The target was a DUF3240 domain-containing protein from Gammaproteobacteria.

Target sequence: MNPDLQQLTLVFPDELEGPVLDALGAIAPEQPYTLLHATGHGRDFAAASSRERVRGQVGRRVLWLVAPVGELTTLIGALRERIHSRDLVWWRAPVAAFGDFS

Starting minibinder sequence: MSEADRLLARLREALEAVDPKGGEGVAEEMARYMERQGKLKSSRAMYRNIRSYRRKARKSKDPRKLAKKFMIDALYRFEYVVRRLRR

Predicted structure:
């Protein structure tokens, strides 16, 4: 039976990269993820630099991973316990299929 | 009842009772369970967390709060591994 797979997306300011990656390594060291470096518009992070605020574009990270819904529920709970920031947002989306080319 | 389910129940009981010695012991058993299941990174991470907790507990101004945080964290770590094993 295949579990219900979902993609978790985390979006957060550059300054939260350390805490987020530390939390993932502590709670779920076996979980693969992809981390992207990005700039964003429309969200004004508390940690944004003066230059970023003037330009209206703020550096941020996007983290992607795929896992069954139960594992993601556990991981989100663990992150909430460790990181208390309104600047860390997340969502989950269903994944219809997942695989590799091995 | 599986060994994993028994370990989860025992740690939840220790957390409810705020029993740091009981919780510490269960976390050690959880780490050994993870090692036996081949989850070596998770096992090492739990052992490091136990050692860190022991150091902090000797110096803590609020040992009950620290113990609760330790046990909650250990529950999340173990639950994640159990769910992964049951894929």
């Amino acid at each position: 039976m295949n579990p219900d797979l979902q993609q978790l997306t985390l979006v957060f300011p550059d300054e939260l990269e350390g805490p987020v990656l530390d939390a993932l390594g502590a709670i779920a060291p076996e979980q693969p993820y992809t981390l992207l470096h990005a700039t964003g518009h429309g969200r004004d992070f508390a940690a944004a630099s003066s230059r970023e605020r003037v330009r209206g574009q703020v550096g941020r990270r996007v983290l992607w991973l795929v896992a069954p819904v139960g594992e993601l529920t556990t991981l989100i709970g663990a992150l909430r316990e460790r990181i208390h920031s309104r600047d860390l947002v997340w969502w989950r989306a269903p994944v219809a299929a997942f695989g590799d080319f091995s | 009842m599986s060994e994993a389910d028994r370990l989860l129940a025992r740690l939840r009981e220790a957390l409810e009772a705020v029993d740091p010695k009981g919780g510490e012991g269960v976390a050690e058993e959880m780490a050994r369970y993870m090692e036996r299941q081949g989850k070596l990174k998770s096992s090492r991470a739990m052992y490091r967390n136990i050692r860190s907790y022991r150091r902090k507990a000797r110096k803590s101004k609020d040992p009950r709060k620290l113990a609760k945080k330790f046990m909650i964290d250990a529950l999340y770590r173990f639950e994640y591994v159990v769910r992964r094993l049951r894929r």

All structures and binding changes described here came from a computational model and were not measured.

## Mutant 1: position 80

The first mutation changed binder tyrosine 80 to phenylalanine in helix 4. The tyrosine had rested against target Ala28 and Glu71 and hydrogen-bonded to Gln31. Owing to this mutation, the complex was predicted to strengthen greatly, and the mutant became the parent for further changes.

Phe80 lost the Gln31 bond but added contacts with target Ile27, Thr74 and Leu75, while binder Arg84 lost a hydrogen bond to the target Glu30 backbone. Without its hydroxyl, the ring probably settled better into this largely nonpolar patch.

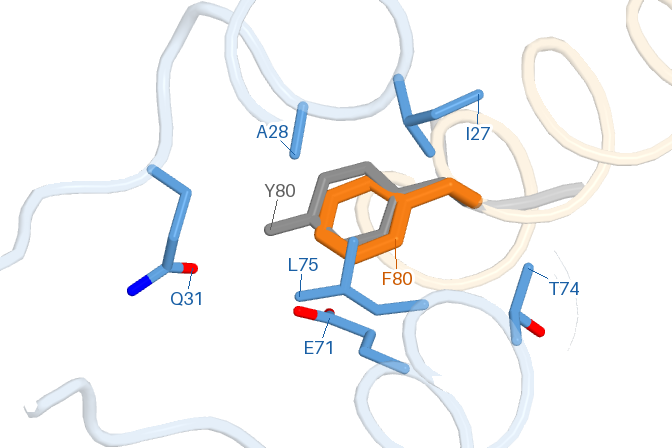
Tyrosine 80 to phenylalanine, with the old side chain in gray, the new one in orange, and target Ile27, Ala28, Gln31, Glu71, Thr74 and Leu75 in blue. Here and below, any dashes link polar atoms that lie close in one sampled model; the text counts only contacts that most of the models share.

## Mutant 2: position 80

Binder phenylalanine 80 to arginine replaced the ring lying against target Ile27, Ala28, Glu71, Thr74 and Leu75. The predicted change in binding was a large decrease, so Phe80 stayed. The mutant could not be placed reliably on the target, leaving its contacts unknown, but burying a charge among nonpolar groups was probably costly.

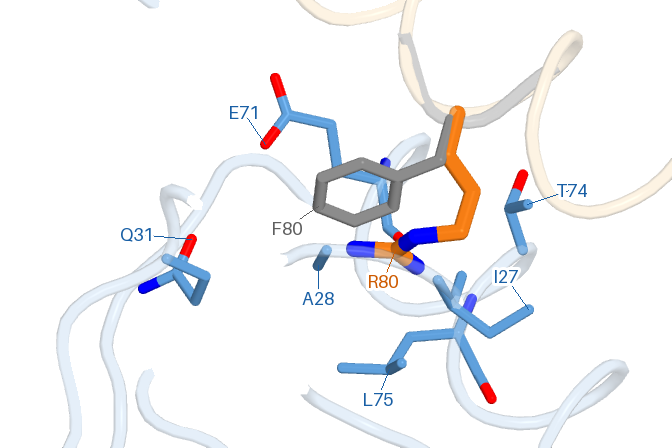
Phenylalanine 80 to arginine, overlaid on the parent's pose, with target Ile27, Ala28, Glu71 and Leu75.

## Mutant 3: position 80

Binder phenylalanine 80 to aspartate put a short acid where the ring had met the patch around target Ala28 and Leu75. The predicted outcome was a large loss of affinity, and the parent was kept. Again, no trustworthy binding arrangement emerged. With both charges faring badly, the site seemed to need a nonpolar side chain.

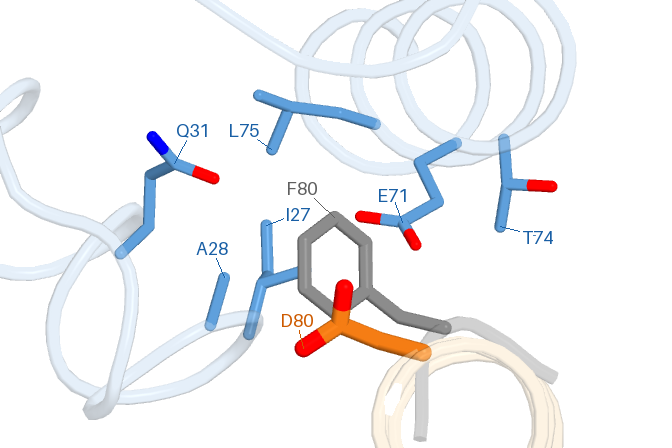
Phenylalanine 80 to aspartate, with target Ile27, Ala28, Glu71 and Leu75.

## Mutant 4: position 83

Binder arginine 83 to glycine removed a helix 4 side chain that lay against target Gly70 and Glu71 and hydrogen-bonded to Thr74 and the Gly70 backbone. Once it was gone, the binder was expected to grip far more loosely than the parent, so Arg83 stayed.

Gly83 only grazed target Glu71, and binder Glu79 lost its hold on target Thr74. The missing contacts probably contributed, as might glycine's tendency to destabilize helices.

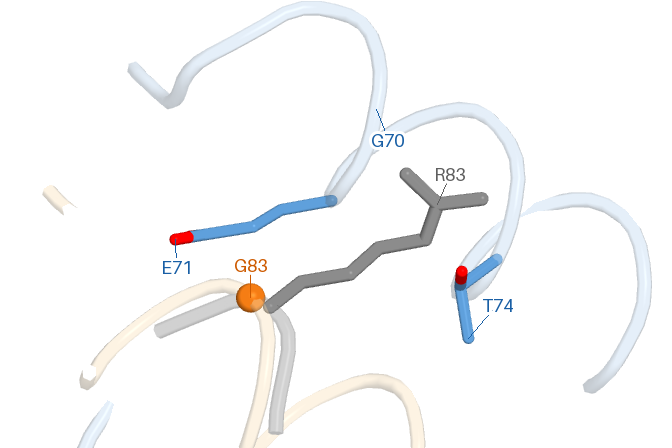
Arginine 83 to glycine, with target Gly70, Glu71 and Thr74.

## Mutant 5: position 77

Next came binder arginine 77 to alanine, also in helix 4. The arginine had touched target Ala26 and Ile27, hydrogen-bonded to the Ala26 backbone and sat near Arg82. The mutation appeared beneficial to predicted binding, and this mutant became the parent.

Ala77 touched only target Ile27. Binder Tyr76 now reached that residue too, and binder Ser42 gained a backbone hydrogen bond to target Glu30. Less bulk, and relief from repulsion by target Arg82, may have let the binder seat better.

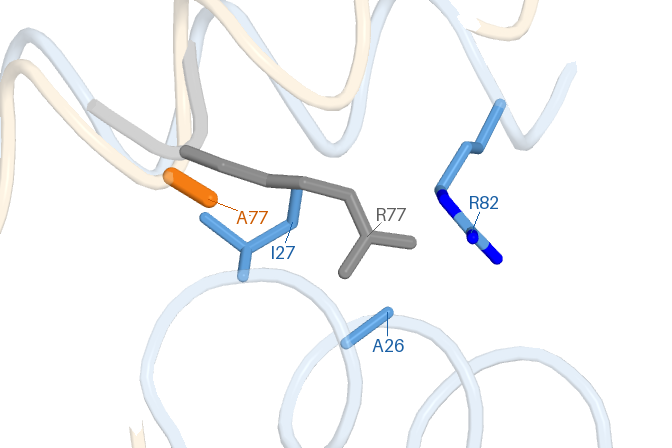
Arginine 77 to alanine, with target Ala26, Ile27 and Arg82.

## Mutant 6: position 41

Binder lysine 41 to arginine altered a helix 3 residue that touched target Pro29 and Glu30 and made a backbone hydrogen bond to the latter. With this mutation, the modelled complex stayed about as strong as before, and Lys41 was retained. Arginine reproduced the same contacts, suggesting that either long, positive side chain could serve.

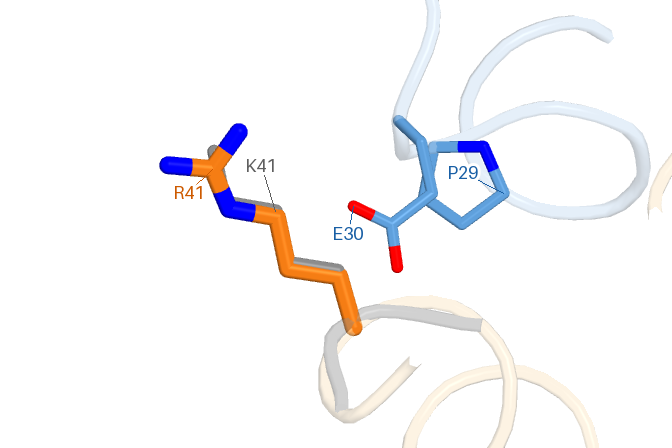
Lysine 41 to arginine, with target Pro29 and Glu30.

## Mutant 7: position 39

Binder lysine 39 to glutamate reversed the charge of a loop residue resting on target Glu30. The computed change in binding was a decrease, and the mutation was dropped.

Glu39 sat close to target Glu30 and probably repelled it. Farther away, binder Arg83 lost its hydrogen bond to target Gly70, and binder Arg84 lost both its bond to target Gln31 and its salt bridge with Glu71.

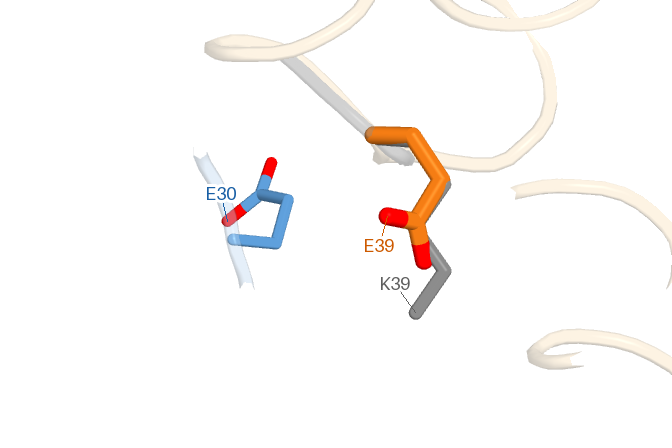
Lysine 39 to glutamate, with target Glu30.

## Mutant 8: position 76

Binder tyrosine 76 to leucine replaced a helix 4 ring that spanned target Ile27, Thr74, Gly77, Ala78 and Glu81. The prediction was a large loss of affinity, so Tyr76 stayed.

Leucine reached only target Ile27 and Thr74. Binder Asp73 and Phe80 gained contact with that isoleucine, but binder Lys41 came away from target Pro29 and Glu30. A branched side chain probably could not cover the surface over target Gly77 and Ala78 as a flat ring did.

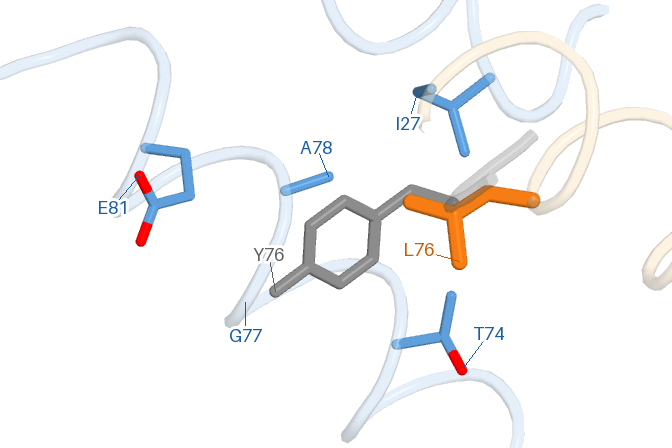
Tyrosine 76 to leucine, with target Ile27, Thr74, Gly77, Ala78 and Glu81.

## Mutant 9: position 84

Binder arginine 84 to methionine changed a helix 4 residue that hydrogen-bonded to target Gln31 and lay against Glu71 in a salt bridge. After the change, the binder was expected to hold about as tightly as the parent, which was kept.

Met84 rested on target Glu30 instead, and binder Arg83 lost its bond to target Gly70. The arginine's polar contacts may have offered little net gain over contact with water, or the new packing may have compensated.

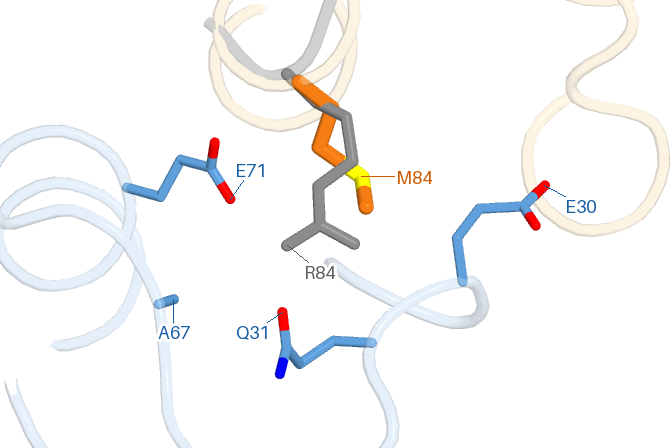
Arginine 84 to methionine, with target Glu30, Gln31, Ala67 and Glu71.

## Mutant 10: position 39

Binder lysine 39 to serine shortened and neutralized the loop side chain touching target Glu30. It appeared inconsequential for predicted binding and was not carried forward. Serine scarcely reached that glutamate, while binder Leu40 and Arg84 gained backbone-mediated hydrogen bonds to it, and Arg84 lost its packing against target Glu71. The lysine's charge seemed dispensable.

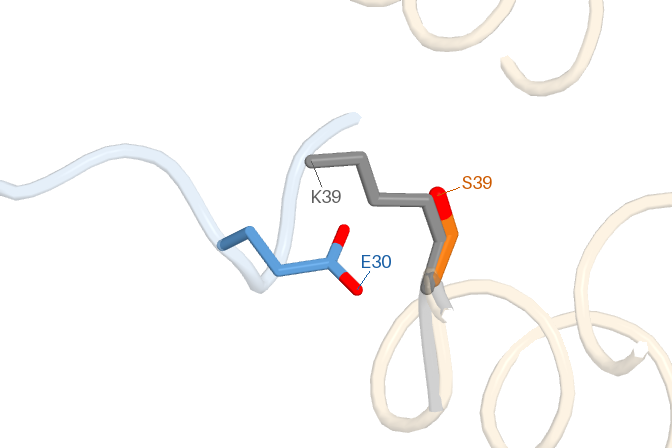
Lysine 39 to serine, with target Glu30.

## Mutant 11: position 77

Binder alanine 77 to isoleucine enlarged the helix 4 side chain facing target Ile27. Owing to this mutation, the complex was predicted to weaken greatly, and Ala77 stayed. The mutant's placement was too uncertain to reveal contacts. A rigid, branched side chain may have crowded a spot where alanine fitted and from which the flexible arginine could bend away.

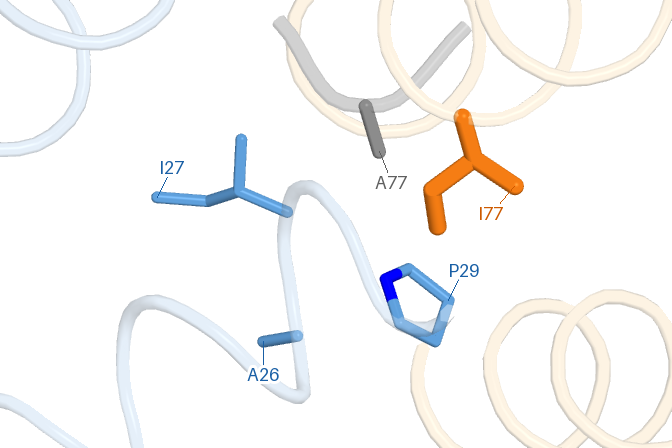
Alanine 77 to isoleucine, with target Ala26, Ile27 and Pro29.

## Mutant 12: position 76

Binder tyrosine 76 to arginine exchanged the ring covering target Ile27, Thr74, Gly77, Ala78 and Glu81 for a flexible, charged chain. The modelled change in binding was a large decrease, and the parent was retained.

Arg76 touched target Ile27 and Thr74 and formed a salt bridge with Glu81, but left Gly77 and Ala78 uncovered. Among other shifts, binder Asp73 lay near the like-charged target Glu81, and binder Lys41, Ile72 and Glu79 lost contacts. As with leucine, the likely cost was the ring's broad coverage.

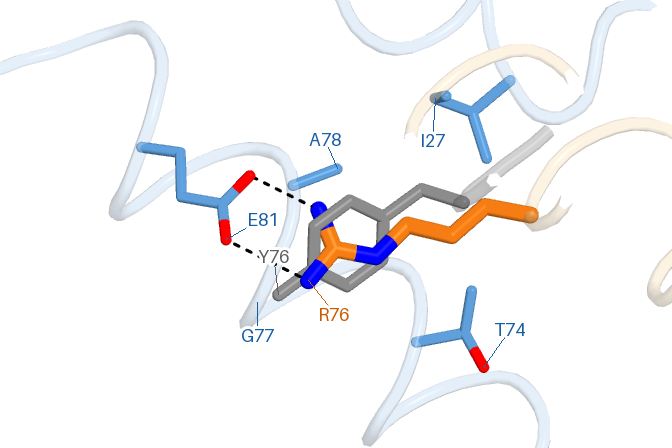
Tyrosine 76 to arginine, with target Ile27, Thr74, Gly77, Ala78 and Glu81.

## Mutant 13: position 42

Binder serine 42 to aspartate altered a helix 3 residue that made both backbone and side-chain hydrogen bonds to target Glu30. The predicted outcome was a large loss of affinity, so Ser42 stayed.

Asp42 touched target Pro29 but made neither bond, and binder Lys41 also lost its backbone bond to target Glu30. Repulsion between the neighboring acids probably disrupted this network.

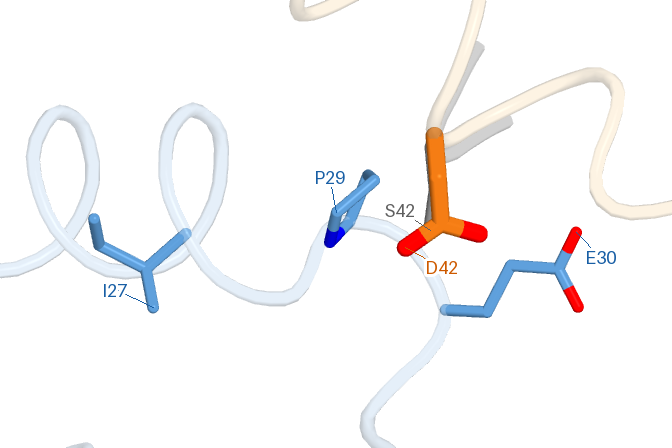
Serine 42 to aspartate, with target Ile27, Pro29 and Glu30.

## Mutant 14: position 39

Binder lysine 39 to glutamine put a neutral amide where the loop lysine had met target Glu30. With it in place, the binder was expected to grip about as tightly as the parent, and Lys39 was kept.

Glutamine only brushed target Glu30, to which binder Leu40 gained a backbone hydrogen bond and binder Ser42 lost its side-chain bond. Position 39 seemed tolerant of the side chains tried, apart from the acid.

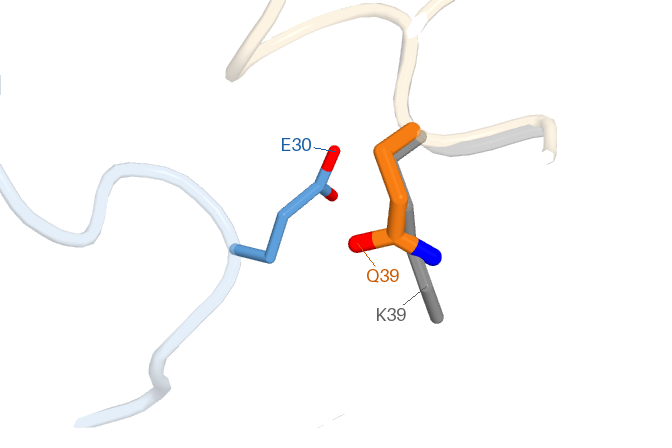
Lysine 39 to glutamine, with target Glu30.

## Mutant 15: position 80

Binder phenylalanine 80 to isoleucine replaced a ring that, in this parent, touched target Ala28, Gln31, Glu71, Thr74 and Leu75. The mutation appeared detrimental to predicted binding and was dropped.

Ile80 still met target Ala28, Thr74 and Leu75 but missed Gln31 and Glu71, and binder Arg83 lost its bond to target Gly70. The setback was milder than with charged residues, suggesting that isoleucine had suitable chemistry but lacked the ring's reach.

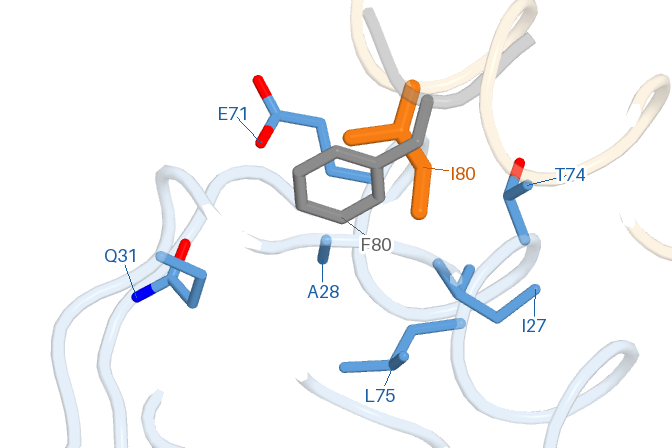
Phenylalanine 80 to isoleucine, with target Ala28, Gln31, Glu71, Thr74 and Leu75.

## Mutant 16: position 73

Binder aspartate 73 to valine replaced the helix 4 salt-bridge partner of target Arg82. As a result, the complex was predicted to weaken, and Asp73 stayed.

Valine lay against target Ile27 and Arg82, while binder Tyr76 lost contact with target Ile27 and Glu81, and binder Ser42 lost a bond to target Glu30. The new packing apparently did not make up for the charge pair and these other losses.

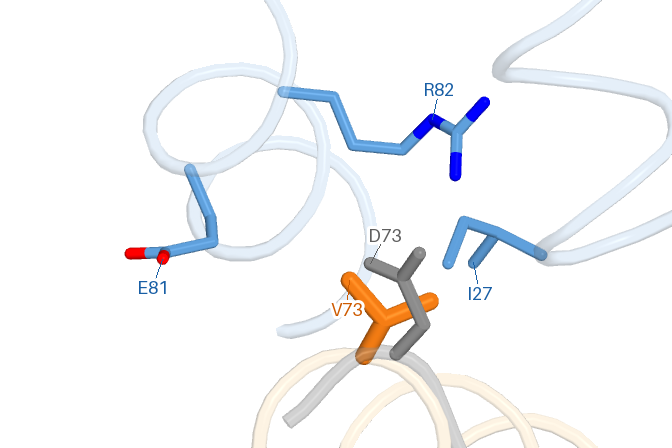
Aspartate 73 to valine, with target Ile27, Glu81 and Arg82.

## What the predictions favored

The best design combined tyrosine 80 to phenylalanine with arginine 77 to alanine. It was predicted to bind far better than the starting design, with a confidently modelled interface.

Final sequence: MSEADRLLARLREALEAVDPKGGEGVAEEMARYMERQGKLKSSRAMYRNIRSYRRKARKSKDPRKLAKKFMIDALYAFEFVVRRLRR

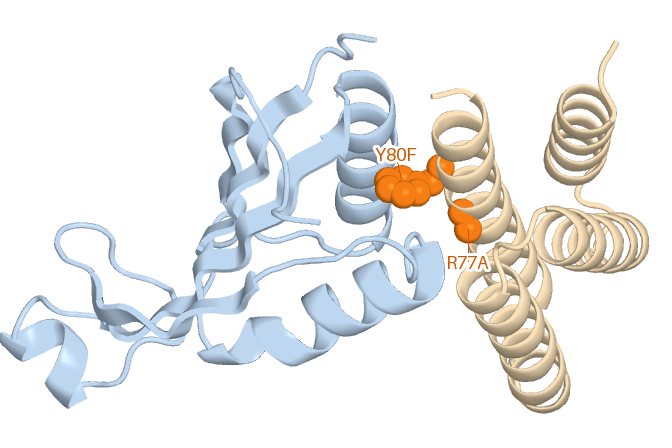
The final complex, with the target in pale blue, the binder in pale orange, and the changed side chains Ala77 and Phe80 as orange spheres.

Binder helix 4 carried most of the interface. The predictions favored phenylalanine at 80 against target Ala28 and Leu75, tyrosine's broad ring at 76 over target Gly77 and Ala78, and a small alanine at 77 beside target Ile27. Around this core, they favored keeping binder Asp73 paired with target Arg82, and binder Arg83 bonded to target Gly70 and Thr74. In helix 3, they favored the neutral, hydrogen-bonding Ser42 next to target Glu30.

The binder tolerated serine or glutamine at 39, arginine at 41 and methionine at 84, each tried alone and without predicted gain. The predictions argued against acids at binder positions 39 and 42, bulk at 77, glycine at 83, valine at 73, a charge or hydroxyl at 80, and giving up the aromatic ring at either 76 or 80.